Refining an antibody Fv against a nuclear transport factor 2 family protein

The target was a nuclear transport factor 2 family protein from Pseudomonadota: MTNFLSRWHKSIEDKIVDSTMMVDEVEFCSPLVYKPIIGVEMVTKYLIAANDVLNNPNFRYISEFTDQNKACLVFETKLDDIEVTGIDLIEWNDEEKMVKLSVFIRPFSALTKVGEHMSMKLNAMS

The starting Fv, numbered sequentially along each chain, was: VH: QVQLQQSGAELVRPGTSVKVSCKASGYTSKYAYMQWIKQRPGQGLEWIGVILTHNGRTDYNANFKGKATLTADKSSSIVYMQLSSLTSDDSAVYFCARDDDDDDDALKYWGQGTTLTVSS VL: DVVMTQTPLSLPVSLGDQASISCSSSQSVYLMILGNMLHWYLQKPGQSPKLLIYKASNRESGVPDRFSGSGSGTYFTLKISRVEAEDLGVYFCSQDFELPLTFGGGTKLEIK

In silico complex, binder last:
């Protein structure tokens, strides 16, 4: 397995967001907004919020597909008794640092619930 | 404070091309979305496109695909807009604009505008 | 594309009047985690647009408190409690909920 994915899985297990795993100009494509978030400072803020919301005790990766410096990690979790299914689509560079993360979530009721919690968490972090 | 300084007015003939510049100065994020906006005399504002300055990625209004080309010079903090195959419909004031580094919602900083006149 | 419709096109006032400008969108511009992606600008003659209100109701730094914004979803209002000479010009609403960015047609605030 790649060094990046081993570190990624470790960070998920430890429930931390490690900004040293990202390039300075990292992109985060949220399922909730059209405009990508750019830059390690802002992406870290968003990922800390997402970690608090999604990486709860019910969180698990159920499938992983890799090709070169890309991975598609399918996850399941629960939020307010609603089952959440999603995908972390991750790209990293040859220095083993993430350049882009895209997150996709279904069904619509799960996305709505995630949005509510993200809004509360991001507001509290201001 | 961030300032956006655009190149000066242009008077050009139909069928030619022109390149307008926008230079950022002051404190700015190196990861900025720079927008370009057209305003014909007495008319409203029309979005042309956006460039992400650190990697040069662009997105264009469909009405300006093939007309406008956005590029960036990372080392100098200058963004360029080239307009090709000019016609009288291209006569307008063109603005560059960008959001705040800590505010990704609205266009806080605007260049002074560059007037383009296409005359035969 | 999100169509932004502004009314009125022209708003003649006397100094000291209250002014109200409306902006509607063809679809909701509300983003769950960012709020209403609707902004207001003032363009004075010969000048660039200047941001007044962002996310429907937040005044930009340096904007007088006589300016207020309200609304949600598809309908938004900019109010000026007592118009001053420096407030004259063309007001634009805009959305950045999705690309392409779109603007309302403008409202010219002018003296009767």
């Amino acid at each position: 397995m790649t060094n990046f994915l081993s570190r990624w899985h470790k960070s998920i297990e430890d429930k931390i967001v490690d900004s040293t795993m990202m390039v300075d100009e990292v992109e985060f494509c949220s399922p909730l907004v059209y405009k990508p978030i750019i830059g390690v400072e802002m992406v870290t803020k968003y990922l800390i919020a997402a970690n608090d919301v999604l990486n709860n005790p019910n969180f698990r990766y159920i499938s992983e597909f890799t090709d070169q410096n890309k991975a598609c990690l399918v996850f399941e979790t629960k939020l307010d008794d609603i089952e959440v299914t999603g995908i972390d689509l991750i790209e990293w560079n040859d220095e083993e640092k993430m350049v882009k993360l895209s997150v996709f979530i279904r069904p619509f009721s799960a996305l709505t619930k995630v949005g509510e919690h993200m809004s509360m968490k991001l507001n509290a972090m201001s | 404070q961030v300032q956006l300084q655009q190149s000066g007015a242009e008077l050009v003939r139909p069928g030619t091309s022109v390149k307008v510049s926008c230079k950022a100065s002051g404190y700015t994020s190196k990861y900025a979305y720079m927008q370009w906006i057209k305003q014909r005399p007495g008319q409203g504002l029309e979005w042309i496109g956006v460039i992400l300055t650190h990697n040069g990625r662009t997105d264009y209004n469909a009405n300006f695909k093939g007309k406008a080309t956005l590029t960036a010079d990372k080392s100098s903090s200058i963004v360029y807009m080239q307009l090709s195959s000019l016609t009288s419909d291209d006569s307008a004031v063109y603005f560059c604009a960008r959001d705040d580094d800590d505010d990704d919602d609205a266009l806080k900083y605007w260049g002074q505008g560059t007037t383009l006149t296409v005359s035969s | 594309d999100v169509v932004m419709t502004q009314t009125p096109l022209s708003l003649p006032v006397s100094l000291g009047d209250q002014a109200s400008i409306s902006c509607s969108s063809s679809q909701s511009v509300y983003l769950m985690i960012l709020g209403n992606m609707l902004h207001w600008y003032l363009q004075k003659p010969g000048q660039s647009p200047k941001l007044l209100i962002y996310k429907a109701s937040n005044r930009e730094s340096g904007v007088p408190d006589r300016f207020s914004g309200s609304g949600s979803g598809t309908y938004f209002t900019l109010k000026i409690s007592r118009v001053e000479a420096e407030d004259l010009g063309v007001y634009f609403c805009s959305q950045d909920f999705e690309l392409p960015l779109t603007f309302g047609g403008g409202t010219k605030l002018e003296i009767k």

All structures and effects on binding were computed, and none was measured.

When heavy Y31K, light M32I and light L99E were introduced, the predicted complex was weaker than with the starting design, which remained the reference. Heavy Tyr31 had hydrogen-bonded to the backbone of target Asp24 and lain against Glu25, Ile38 and Gly39. Light Met32 had rested on target Thr112, Gly115 and Glu116, and light Leu99 on target Tyr34. The variant could not be placed reliably, but putting charges at two packing positions may have been costly.

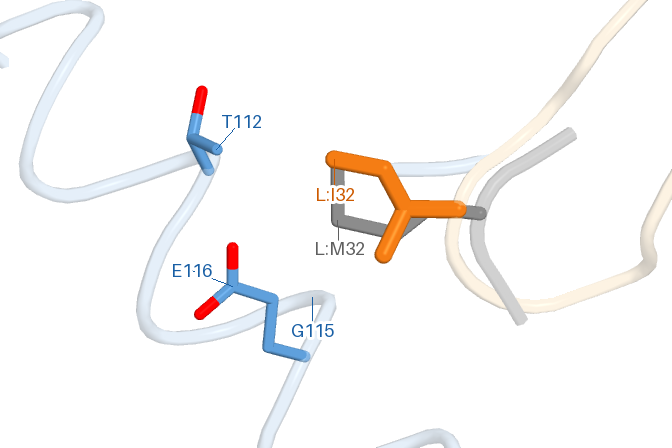
Light M32I beside target Thr112, Gly115 and Glu116, with the old side chain gray, the new one orange and the target's residues blue. Throughout, dashed lines are the polar contacts of just the one model drawn; only those that persist from model to model count as bonds in the text.

With heavy D99Y and light L34F, predicted affinity went sharply down. Heavy Asp99 had formed a salt bridge with target Lys35, which a neutral tyrosine cannot make, and light Leu34 had touched target Val33. No dependable model emerged, so lost charge pairing and crowding by the rings were only possible explanations.

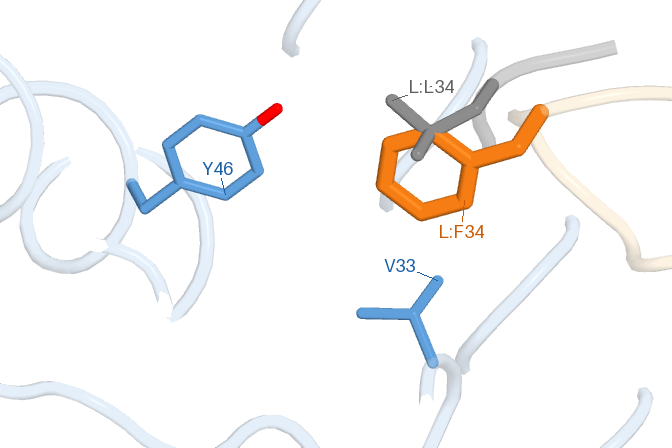
Light L34F beside target Val33 and Tyr46.

Heavy Y31R, heavy D99E and light L99F rendered the binder less sticky in the prediction. Glutamate kept the charge that had paired with target Lys35, but on a longer arm, while the other changes altered groups that had met target Ile38 and Tyr34. The binding geometry was too uncertain to show which mattered.

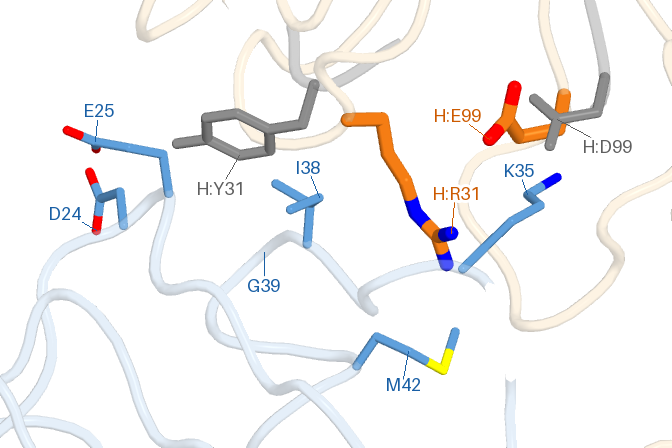
Heavy Y31R and D99E with target Asp24, Glu25, Lys35, Ile38, Gly39 and Met42.

For the variant with heavy Y31F and D104V, binding was expected to be about level with the reference, which was retained. Heavy Phe31 covered the same target residues as tyrosine but lacked its hydrogen bond to Asp24. Heavy Val104 lost the backbone hydrogen bond to target Lys35, and light Met32 slipped off target Glu116. Neither hydrogen bond therefore seemed essential here.

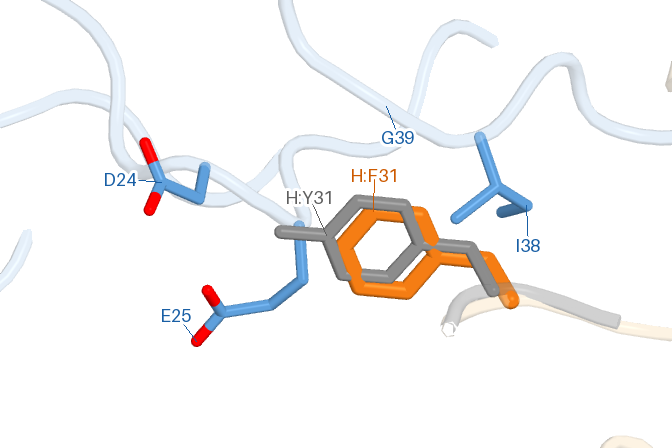
Heavy Y31F beside target Asp24, Glu25, Ile38 and Gly39.

Swapping in heavy D101Q and light M32I gave a stronger predicted binder, which became the reference. Heavy Asp101 had made no lasting contact, whereas the longer, neutral glutamine lay against target Ile38 and hydrogen-bonded to its backbone. Light Ile32 kept methionine's contacts. Heavy Tyr31 lost its packing on target Asp24, and heavy Asp104 its bond to target Lys35. The glutamine offered the more visible explanation, although it was not tested alone.

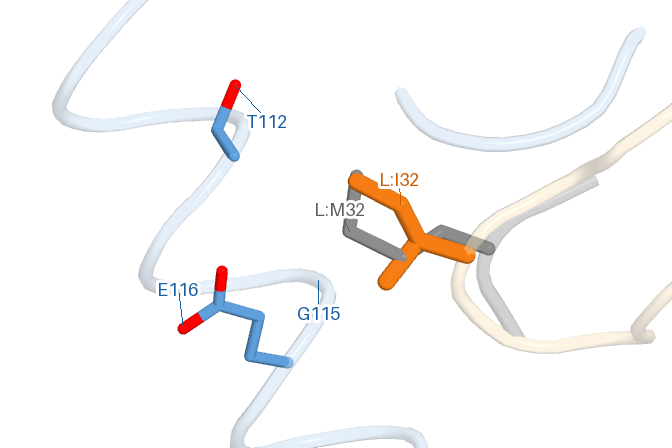
Light M32I beside target Thr112, Gly115 and Glu116.

Under heavy D102S, light I33M and light E98Q, modelled binding was better, and all three were carried forward. In the reference, light Ile33 had touched target Leu32 and Met118. Methionine also reached target Val33, Tyr46 and Leu122, and made a backbone hydrogen bond with Ser119 as light Ile32 lost its own. A flexible, unbranched chain plausibly fitted this hydrophobic patch better. The other two changes removed negative charges at positions with little target contact, and may also have contributed.

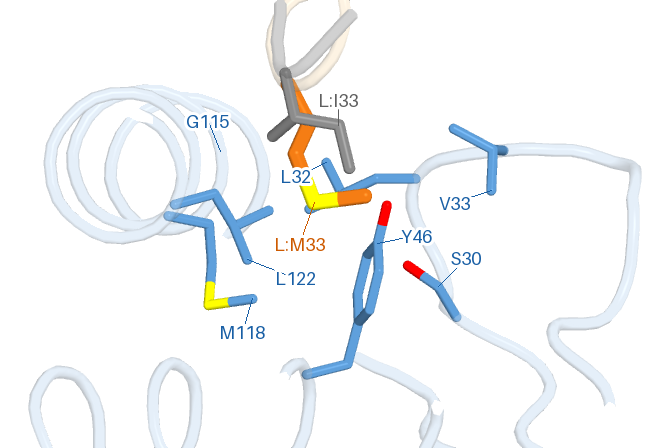
Light I33M among target Ser30, Leu32, Val33, Tyr46, Gly115, Met118 and Leu122.

When light I32P and L99V were introduced, the predicted complex was far weaker. Light Ile32 had rested on the target helix at Thr112, Gly115 and Glu116, and light Leu99 on target Tyr34. Proline restricts the backbone and might have distorted the loop carrying light Met33, while valine has less reach than leucine. No trustworthy structure was available to check either idea.

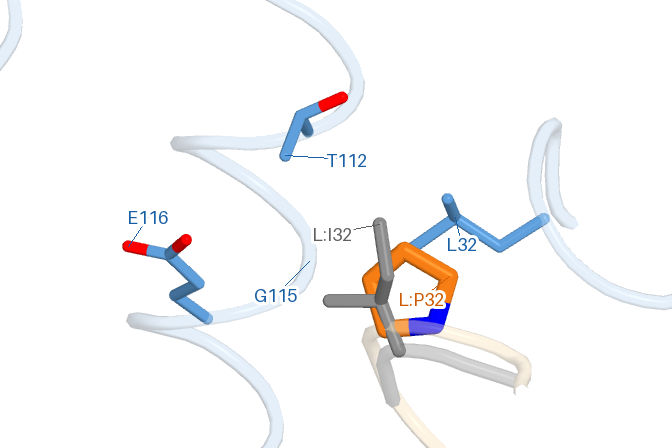
Light I32P beside target Leu32, Thr112, Gly115 and Glu116.

With heavy Y31I, light L31N and light F97Y, predicted affinity went sharply up, and this variant became the reference. Heavy Ile31 kept the packing on target Glu25 and Ile38 but gave up Asp24 and Gly39. Light Asn31 traded leucine's contact with target Val33 for a hydrogen bond to the backbone of target Leu32, a natural role for a short amide. Light Tyr97, like phenylalanine, only grazed target Tyr34.

Elsewhere, heavy Asp103 gained a hydrogen bond to target Tyr46, while heavy Lys30 lost a salt bridge with target Asp24 and heavy Gln101 left target Ile38. The loops appeared to have resettled, and no single change could be credited.

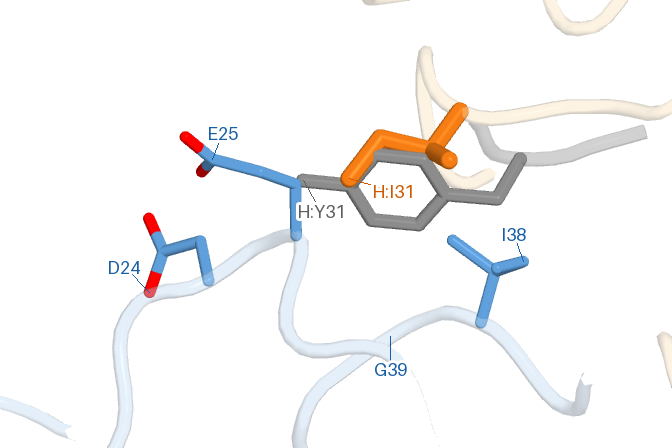
Heavy Y31I beside target Asp24, Glu25, Ile38 and Gly39.

Heavy Y33W, heavy R57N and light N31V rendered the binder much less sticky in the model. Heavy Trp33 still covered target Lys35 and Ile38 but lacked tyrosine's hydrogen bond to the backbone of target Pro36. Heavy Asn57 lost arginine's salt bridge with target Glu27, and light Val31 had no side-chain group for bonding to target Leu32. Losing these polar links together probably outweighed any relief from removing a positive charge near target Lys100.

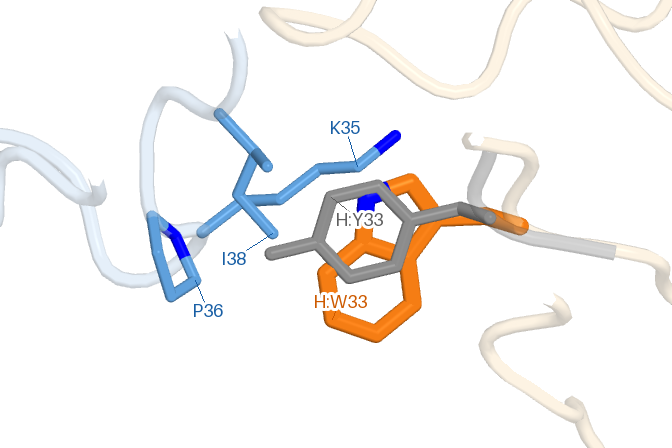
Heavy Y33W beside target Lys35, Pro36 and Ile38.

For the variant with heavy D99L, light L34E and light L99E, binding was expected to fall far below the reference. Heavy Leu99 touched target Lys35 but could no longer pair with its charge. The light-chain glutamates kept the leucines' contacts with target Val33 and Tyr34, placing charges against largely nonpolar groups. Light Glu34 also hydrogen-bonded to target Tyr46, but heavy Asp103 and light Met33 both lost their hold there.

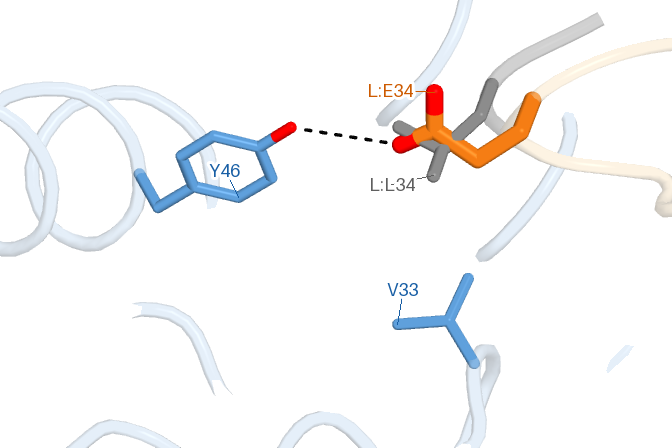
Light L34E beside target Val33 and Tyr46.

Swapping in heavy L52V, heavy S102D and light L99I left a much weaker predicted binder. Heavy Val52 still met target Ile38, light Ile99 still met target Tyr34, and heavy Asp102 only brushed target Met42. The contacts did not explain so large a loss. Branching nearer the backbone may have spoiled the fit, or the restored charge may have unsettled an already acidic loop.

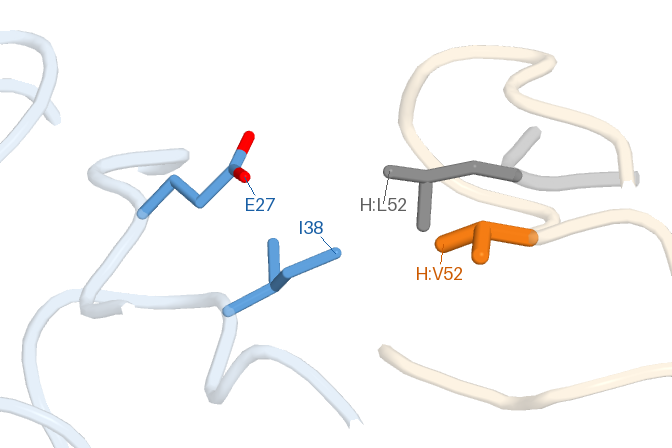
Heavy L52V beside target Glu27 and Ile38.

Under heavy I31L, D99L and D104Y, modelled binding was worse. Heavy Leu31 matched isoleucine's contacts, and heavy Tyr104 added packing on target Val33 and Lys35 while keeping a backbone hydrogen bond. Heavy His54 and Asn55 even gained hydrogen bonds to target Glu27. These additions apparently did not make up for losing the salt bridge between heavy Asp99 and target Lys35.

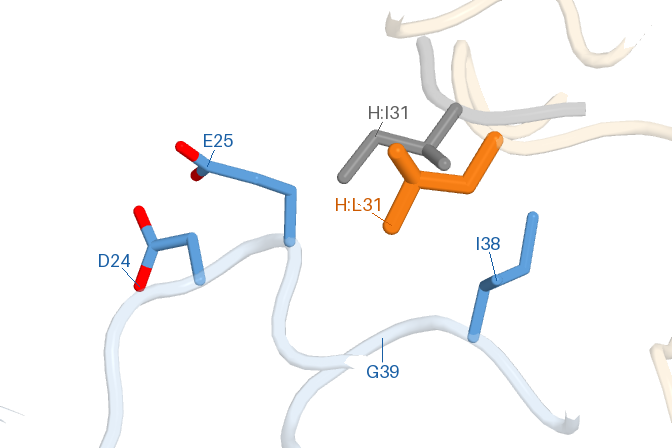
Heavy I31L beside target Asp24, Glu25, Ile38 and Gly39.

When heavy D99L and light L99E were introduced as a pair, the predicted complex was weaker. Both positions still touched their partners, but target Lys35 lost its salt bridges with heavy Asp99 and Asp105, and target Tyr46 its bond with heavy Asp103. The loss was smaller than in the earlier step that also included light L34E, suggesting that the extra glutamate carried its own cost.

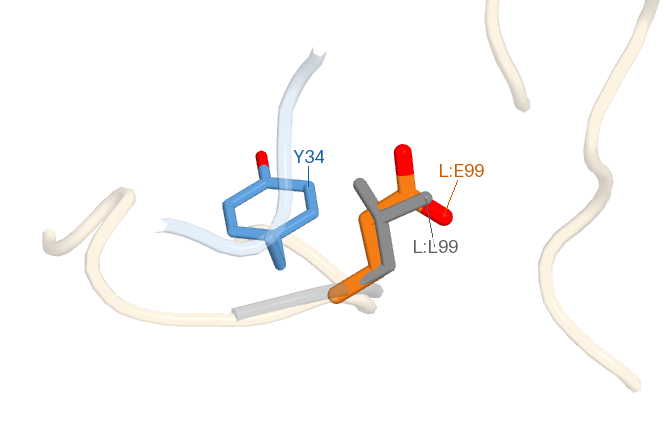
Light L99E beside target Tyr34.

With heavy T28S and light L34E, predicted affinity went down. Heavy position 28 made no persistent contact before or after, so the light change was the likelier cause. Light Glu34 gave up leucine's packing on target Val33 and hydrogen-bonded to target Tyr46, which again lost heavy Asp103. The new bond thus seemed merely to replace an existing one.

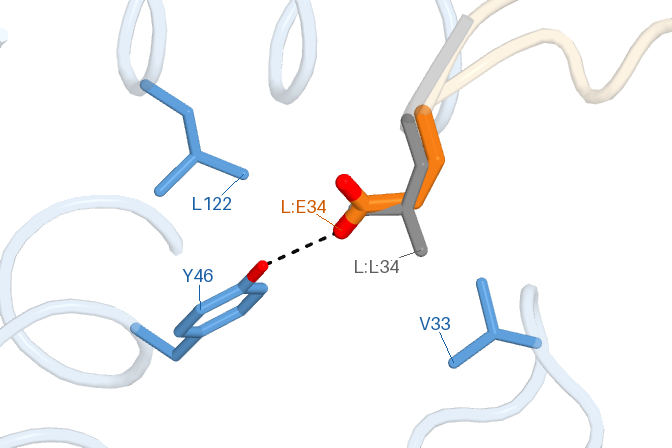
Light L34E beside target Val33, Tyr46 and Leu122.

Heavy R57L, heavy D105E and light N31W rendered the binder far less sticky in the prediction. The original residues had supplied, respectively, salt bridges with target Glu27 and Lys35 and a hydrogen bond to target Leu32. The variant's placement was uncertain, but leucine could not replace arginine's charge, and the larger glutamate and tryptophan may have fitted poorly.

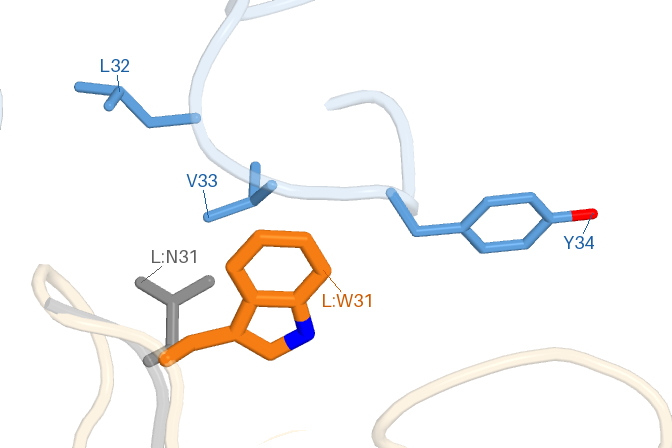
Light N31W beside target Leu32, Val33 and Tyr34.

For the variant with heavy D104L, heavy D105H and light N31Q, binding was expected to be much weaker than the reference's. Heavy Leu104 exchanged a backbone bond with target Lys35 for packing on Ile37, heavy His105 lost the salt bridge with that lysine, and heavy Asp103 released target Tyr46. Light Gln31 kept the bond to target Leu32 and added contact with Val33, so the damage more probably lay in the heavy loop.

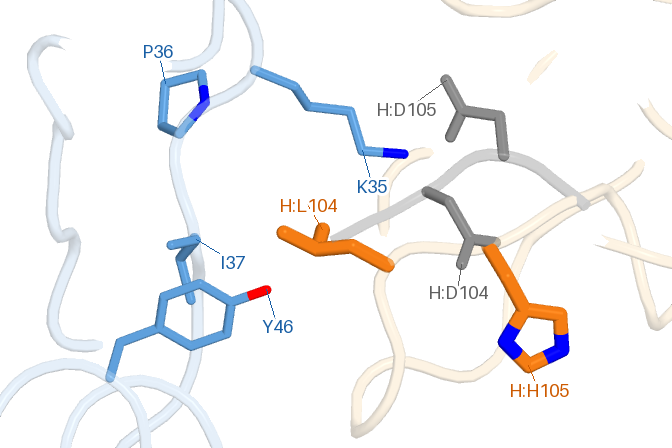
Heavy D104L and D105H with target Lys35, Pro36, Ile37 and Tyr46.

The best design was the reference set in the eighth step, predicted to bind far better than the start. It carried heavy Y31I, D101Q and D102S and light L31N, M32I, I33M, F97Y and E98Q: VH: QVQLQQSGAELVRPGTSVKVSCKASGYTSKIAYMQWIKQRPGQGLEWIGVILTHNGRTDYNANFKGKATLTADKSSSIVYMQLSSLTSDDSAVYFCARDDQSDDDALKYWGQGTTLTVSS VL: DVVMTQTPLSLPVSLGDQASISCSSSQSVYNIMLGNMLHWYLQKPGQSPKLLIYKASNRESGVPDRFSGSGSGTYFTLKISRVEAEDLGVYFCSQDYQLPLTFGGGTKLEIK

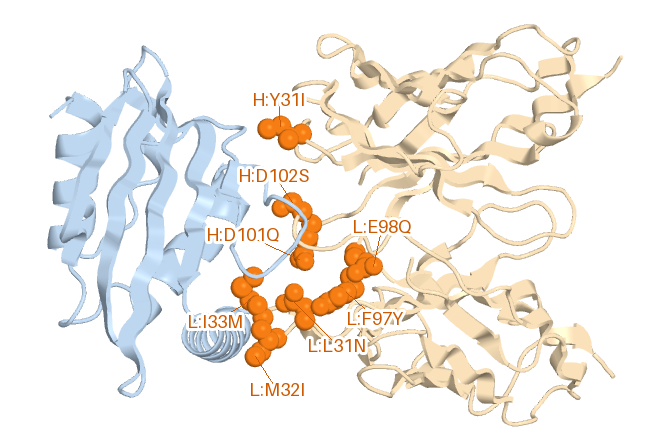
The final complex, with the target pale blue, the binder pale orange and the side chains that differ from the start as orange spheres.

Although the changes were always tested in groups, the predictions favored a consistent way of gripping the target loop from Leu32 to Ile38. They favored aspartates at heavy 99 and 105 for target Lys35, another at heavy 103 for target Tyr46, and arginine at heavy 57 for target Glu27. Heavy Tyr33 and light Asn31 supplied hydrogen bonds to the loop's backbone. Nonpolar side chains completed the fit: heavy Ile31 and Leu52 on target Ile38, light Leu34 and Leu99 on target Val33 and Tyr34, light Ile32 on the helix at target Gly115, and a flexible light Met33 among target Leu32, Tyr46, Met118 and Leu122. The predictions argued against trading the salt bridges for extra packing, putting charges in place of the light-chain leucines, or introducing proline beside light Met33. Even similar-looking replacements for the contacting leucines called for caution.